Designing an antibody Fv against a LytTR family regulator

The target is a LytTR family transcriptional regulator from Oenococcus sicerae, possibly a single domain of it.

Target sequence (residues cited without a prefix): MKIEFQKNLQLADDEISIVVQAAKKTLEVSHLIDYLAKFGQNHADILPIKSDDRILMVRAATIIKVEVGRNSLMVYSTQDNFSVNERLYKFKERFDQDNFIQISKSTMINIDHLLSLEDSFSGTMTAILTGQIKANVSRKYLADLAKRLGL

Starting Fv (heavy chain H: and light chain L:, each numbered sequentially): VH: EVQLVESGGALVQPGRSLRLSCAASGFTLSDYIMHWVRQAPGKGLEWVSGIGSRIPFTGYADSVKGRFTISRDNAKNSLYLQVNSLRAEDTALYYCVKINIEELEGGHYVYVMDYWGQGTLVTVSS VL: DIVMTQFPLSLPVTPGEPASISCRSSQSLVDVDGDNDLDWYLQKPGQSPQLLIYLASYRFSGVPDRFSGSGSGTDFTLKISRVEAEDVGVYYCMQTYRGPTFGQGTRLEIK

Nothing here is measured in a lab; every structure and outcome is a computed prediction.

Can a design with H:F57G and L:D33Y out-bind the starting Fv, the first incumbent? H:F57 rests against the target's F121, while L:D33 touches S104, K105 and Y141 and hydrogen-bonds to S138 and the K105 backbone. No, it is predicted to fall far short, and no reliable bound structure emerges. Removing an aromatic ring or crowding a polar site with tyrosine could each be responsible.

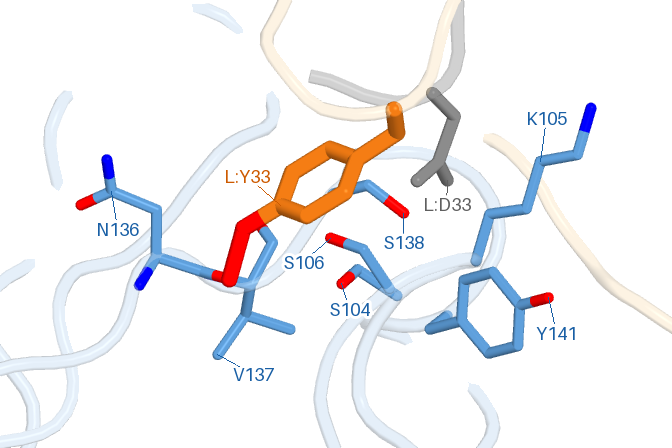
L:D33Y is shown near K105, S138 and Y141, with the old side chain gray, the new one orange and target residues blue. Here and below, any dashes link polar atoms that lie close in one sampled model; only those that persist from model to model count as bonds in the text.

What happens to binding with H:F57M and H:L104Y, where the original side chains lie against F121 and K140, respectively? Predicted binding goes down. The complex is too uncertain to show new contacts, so it is unclear whether the flexible methionine or the bulkier tyrosine fits poorly.

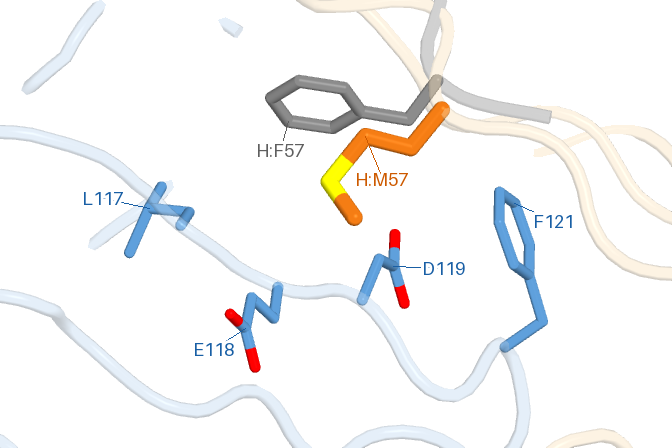
H:F57M is overlaid on the incumbent's pose near target D119 and F121.

How do H:F57Y and H:Y111K alter recognition of the target? H:F57 contacts F121, and H:Y111 covers the helix residues L142 and A143 while its backbone hydrogen-bonds to R139. Modelled recognition worsens sharply, leaving no dependable pose. Lysine plausibly suits that nonpolar patch badly, although the added hydroxyl at H:57 may also contribute.

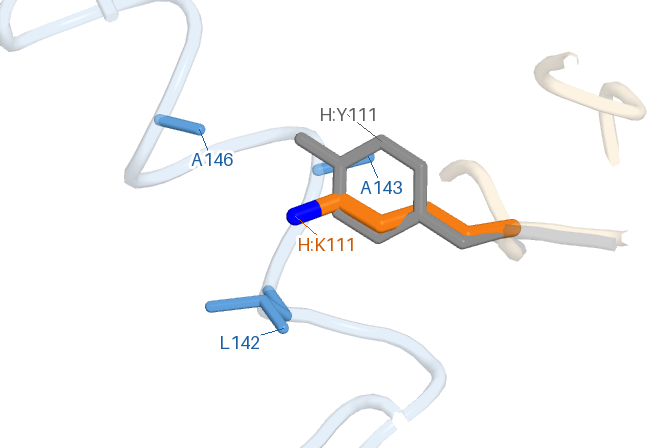
H:Y111K is overlaid on the incumbent's pose beside target L142, A143 and A146.

Would H:G50L with H:R54Y be a gain or a loss for binding? H:G50 only grazes F121, and H:R54 leans on the target's last residue, L151. The prediction is a large loss. With no trustworthy structure to inspect, crowding by leucine where glycine used to sit is only one possible cause.

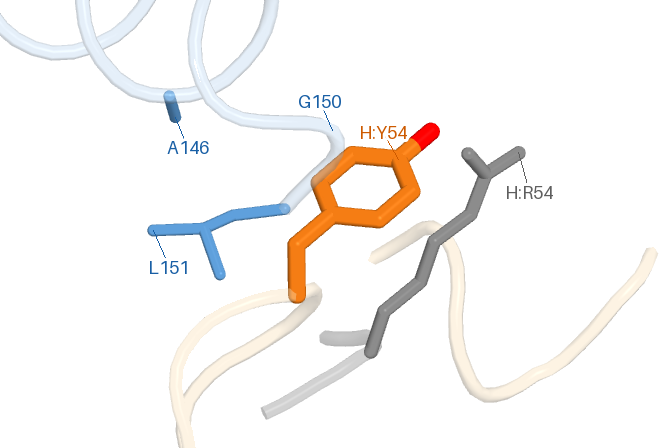
H:R54Y is overlaid on the incumbent's pose near target A146, G150 and L151.

In which direction does binding move with L:V32I and L:D39W? L:V32 brushes S104, N136 and S138, while L:D39 forms a salt bridge with R139. Predicted binding moves downward, and the Fv's placement becomes uncertain. Tryptophan cannot supply the negative charge that pairs with R139, a likely cost, though the mutations are not tested separately.

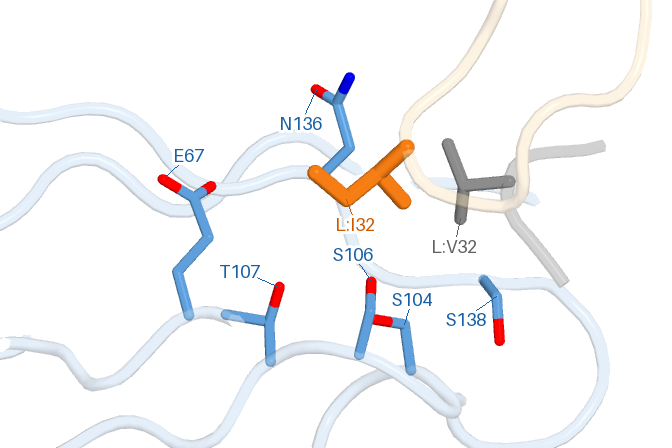
L:V32I appears among target S104, N136 and S138.

Is binding lost or gained with H:R54S, H:H108N and L:D31E? H:R54 touches L151, H:H108 sits against K140 and Y141 and hydrogen-bonds to the latter, and L:D31 just reaches S138 and R139. Computed binding declines steeply. No credible complex is available to separate the effects of two shortened side chains and a lengthened one.

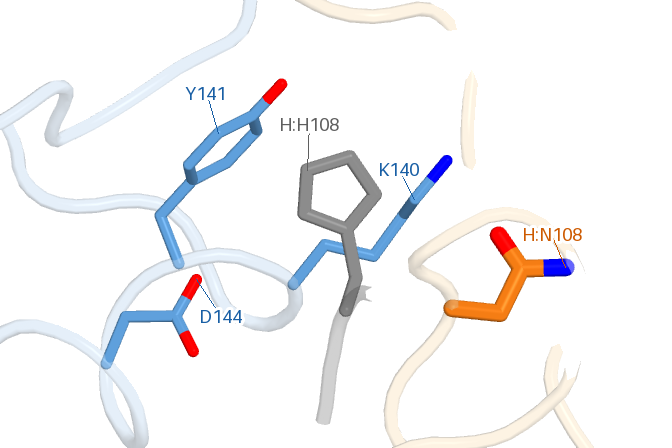
H:H108N is overlaid on the incumbent's pose beside target K140, Y141 and D144.

Can H:Y111F alone out-bind the incumbent, whose tyrosine lies over L142 and A143 and bonds to R139 through its backbone? No, it is predicted to fall short. Only the hydroxyl is removed, which suggests that a ring alone is not enough here. The original contacts do not explain why, and the new pose is unreliable.

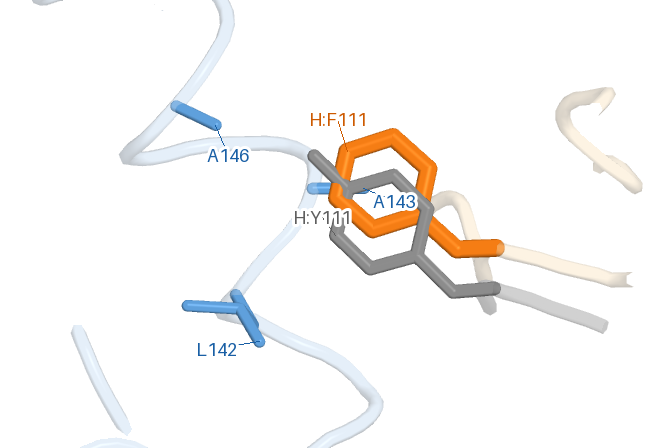
H:Y111F appears beside target L142, A143 and A146.

What happens to binding with H:S53R, H:R54T and H:Y111N? H:S53 hydrogen-bonds to the L151 backbone, H:R54 rests on L151, and H:Y111 engages R139, L142 and A143. Binding is expected to go down, and no clear bound arrangement is found. This fits a preference for tyrosine at H:111, but the mutations near L151 may share the blame.

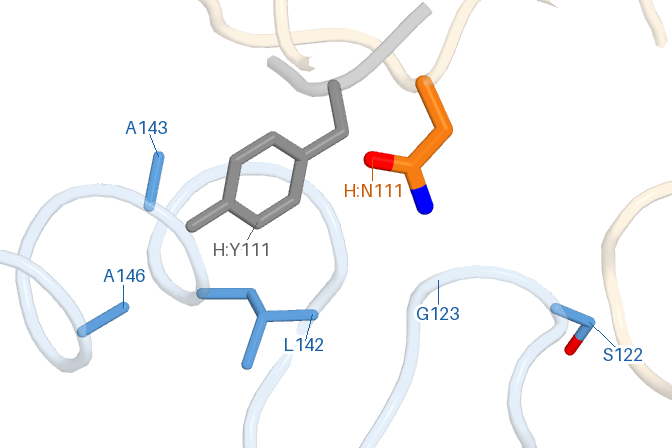
H:Y111N is shown with target S122, G123, L142 and A143.

How does L:D37N alter recognition, given that the aspartate lies against R139? Predicted recognition improves greatly, and this design becomes the incumbent. L:N37 still lies against R139. Elsewhere, H:I33 meets F121, L:D31 hydrogen-bonds to the R139 backbone, and L:T96 forms a backbone-to-backbone bond with G123. S122 loses its packing with L:T96 and its bond to the L:Y97 backbone.

Removing an acid beside an arginine may seem unpromising, but L:D39 already provides the salt bridge. A neutral amide of similar size may ease repulsion among the light chain's clustered aspartates and let the loop settle.

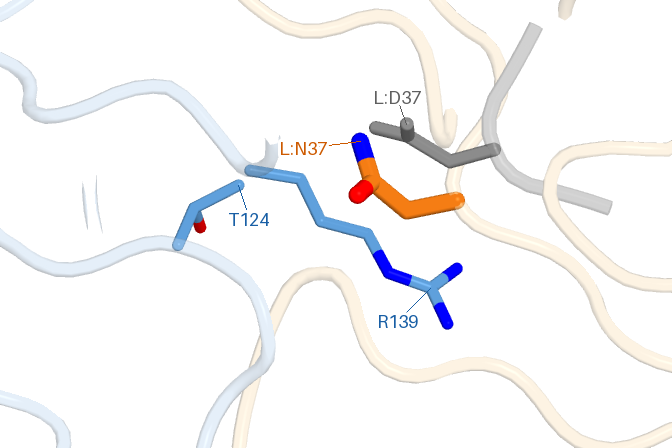
L:D37N appears with target T124 and R139.

Would L:D31E be a gain or a loss, now that L:D31 touches S138 and bonds to the R139 backbone? It is a large predicted loss, with no convincing pose. The charge is unchanged, so the likely problem is reach: an extra methylene could carry the carboxylate past its backbone partner.

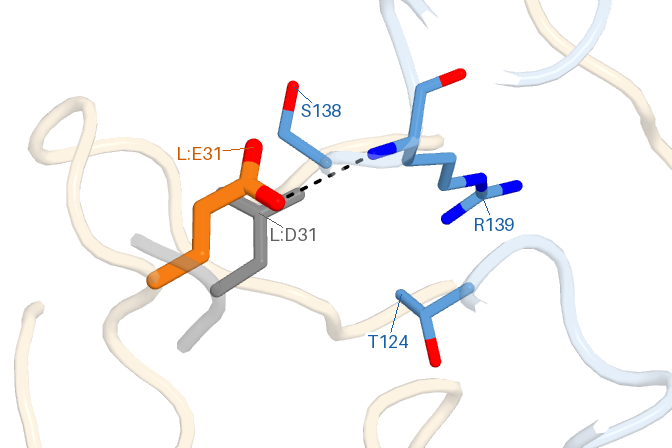
L:D31E is shown near target T124, S138 and R139.

Which way does binding move with H:I55R, L:Y97D and L:R98E? H:I55 contacts L151, and L:Y97 rests on T124 and bonds to it through the backbone. L:R98 hydrogen-bonds to T124 and, through its backbone, to S122. Modelled binding moves downward.

H:R55 still reaches L151 and the backbone bonds at L:97 and L:98 survive, but the other T124 contacts at those positions disappear. L:T96 regains its packing with S122, while H:I33 leaves F121, L:V32 leaves N136, and L:D31 loses its R139 bond. More negative charge on an already acidic binding surface may be part of the trouble.

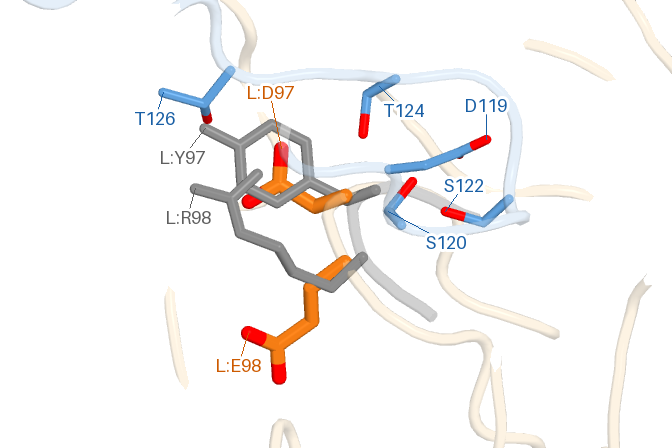
L:R98E and L:Y97D appear with target D119, S122 and T124.

Is binding lost or gained with H:G59L, L:Y58F and L:Y97F? H:G59 skims F121, L:Y58 skims K140, and L:Y97 has its packing and backbone bond with T124. Predicted binding declines. H:L59 now touches D119 and F121, L:F58 makes no stable contact, and L:F97 keeps its hold on T124. However, H:W47 comes off F121 and L:R98 loses its backbone bond to S122. The leucine may win its contacts by displacing more useful ones.

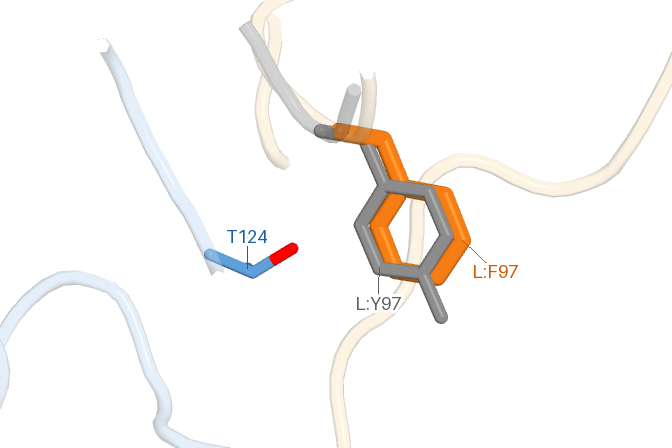
L:Y97F is shown beside target T124.

Can a design with H:G52Y and H:Y109K out-bind the incumbent? H:G52 hardly reaches F121, and H:Y109 makes only glancing contact with R139, K140, A143 and D144. Yes, it is predicted to, and both mutations join L:D37N in the new incumbent.

H:Y52 nestles against F121, M125 and L151, and H:K109 forms a salt bridge with D144, despite the like charge of K147 nearby. H:R54 picks up contact with L151 and the L:Y97 backbone bonds to S122 again, while H:I33 and H:F57 come away from F121. Filling a hydrophobic space and pairing charges could both help, so neither mutation earns sole credit.

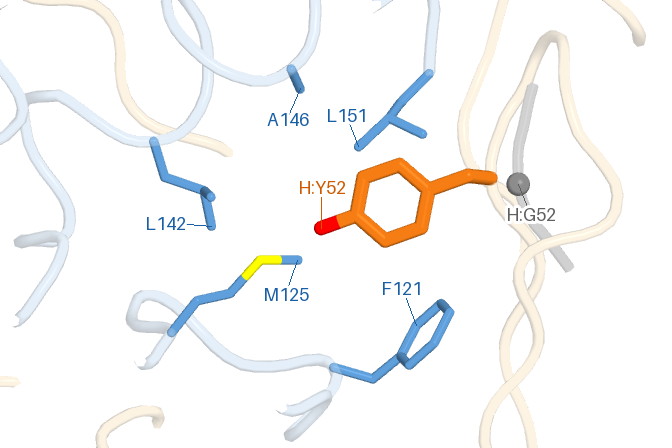
H:G52Y appears among target F121, M125 and L151.

What happens to binding with L:Y97F alone? The tyrosine rests on T124, and its backbone bonds to S122 and T124. Predicted binding stays about where it is, and the incumbent remains. L:F97 keeps only the backbone bond to T124, which suggests that the hydroxyl and the ring's packing matter little here.

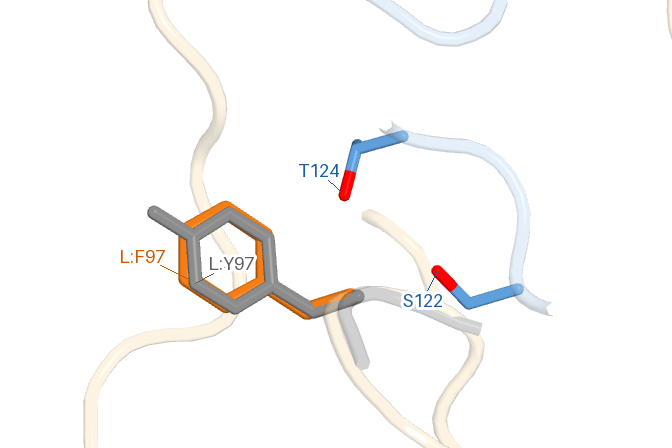
L:Y97F is shown with target S122 and T124.

How do H:T58W and L:R98S alter recognition? In this incumbent, H:T58 lightly touches F121, and L:R98 only brushes S120 and S122. Modelled recognition worsens greatly, and the Fv cannot be placed with confidence. Such faint contacts do not explain the drop, though tryptophan's bulk or a change in loop shape might.

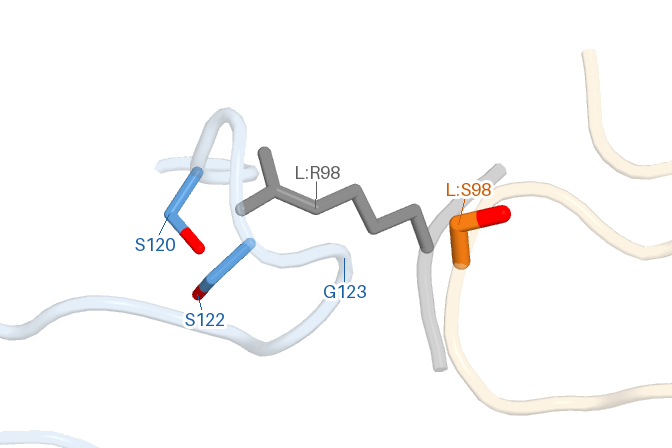
L:R98S appears near target S120, S122 and G123.

Would H:S53A, L:T96V and L:G99R together be a gain or a loss? H:S53 hydrogen-bonds to the L151 backbone. L:T96 touches and hydrogen-bonds to R139, with backbone bonds to S122 and G123, and L:G99 pairs backbone to backbone with S120. They are a predicted gain, and all three carry into the new incumbent.

H:A53 scarcely meets L151. L:V96 keeps the G123 backbone bond and fits against G123 and R139, and the L:R99 backbone bonds to S122. H:I33 returns to F121, H:Y52 bonds to the F121 backbone, and L:D31 reaches T124. Meanwhile H:Y52 leaves M125, H:R54 leaves L151, and L:Y97 loses its S122 bond. A better fit around the F121 to T124 loop may outweigh the lost bonds, but no single mutation is isolated.

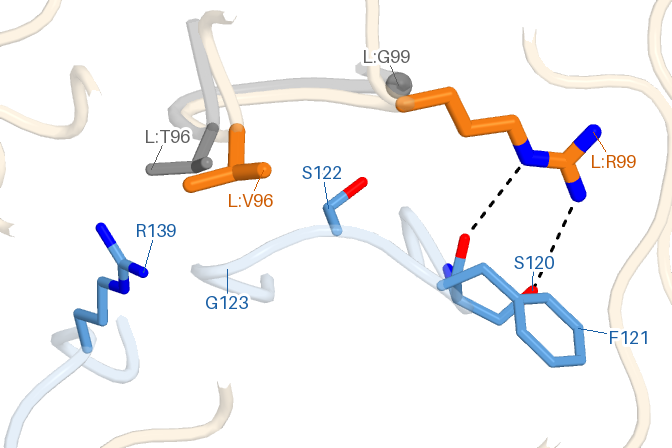
L:T96V and L:G99R are shown with target S120, S122, G123 and R139.

In which direction does binding move with H:T58L and L:Y97I? H:T58 grazes F121, while L:Y97 lies on T124 and bonds to it through the backbone. There is essentially no predicted change, so the incumbent stays. Both replacements reproduce the old contacts. H:Y52 regains M125 as the L:R98 and L:R99 backbones lose their bonds to S122, shifts that may offset each other.

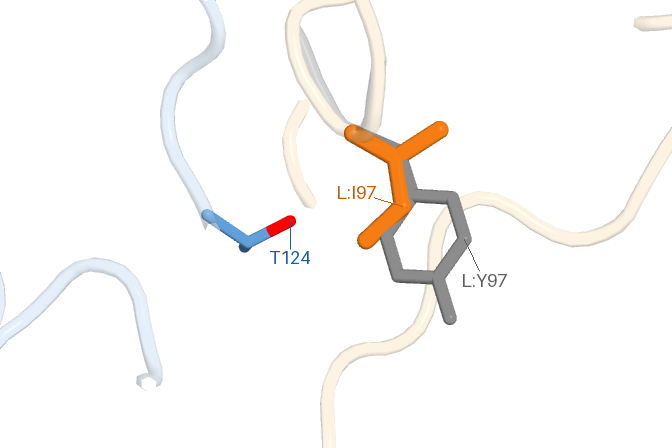
L:Y97I appears beside target T124.

The best design overall carries H:G52Y, H:S53A, H:Y109K, L:D37N, L:T96V and L:G99R, and is predicted to bind far better than the starting Fv, with a confidently modelled interface.

Final sequence: VH: EVQLVESGGALVQPGRSLRLSCAASGFTLSDYIMHWVRQAPGKGLEWVSGIYARIPFTGYADSVKGRFTISRDNAKNSLYLQVNSLRAEDTALYYCVKINIEELEGGHKVYVMDYWGQGTLVTVSS VL: DIVMTQFPLSLPVTPGEPASISCRSSQSLVDVDGDNNLDWYLQKPGQSPQLLIYLASYRFSGVPDRFSGSGSGTDFTLKISRVEAEDVGVYYCMQVYRRPTFGQGTRLEIK

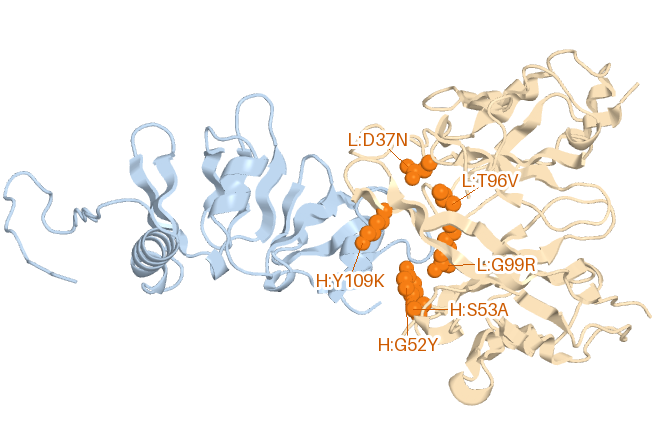
The whole final complex shows the target in pale blue and the binder in pale orange, with side chains that differ from the start as orange spheres.

What, then, does this target want from a binder? Around R139 and K140, the predictions favor precisely placed acids: L:D39 and L:D35 for the salt bridges, and a short aspartate at L:31 for the R139 backbone. Neutral asparagine at L:37 is the clearest single improvement. L:D33 holds K105 and S138, while H:L104, H:H108 and H:V110 cover the stretch from R139 to Y141. Tyrosine is favored at H:111, over L142 and A143.

Around F121, the predictions favor hydrophobic and aromatic side chains at H:I33, H:W47 and H:Y52, with the backbone from L:V96 to L:R99 bonding along S122 to T124. Positive side chains at H:109 and L:98 pair with D144 and D119, respectively. Support for H:Y52, H:K109, H:A53, L:V96 and L:R99 comes only from combined mutations. L:97 appears tolerant, accepting phenylalanine or, alongside H:T58L, isoleucine.

The predictions most directly discourage lengthening L:D31 to glutamate or removing the hydroxyl of H:Y111. Less certainly, because these mutations come in groups, they disfavor bulky aromatics at L:33, L:39 or H:58, leucine in place of H:G50 or H:G59, acids at L:97 and L:98, and replacing H:R54, H:F57 or L:R98.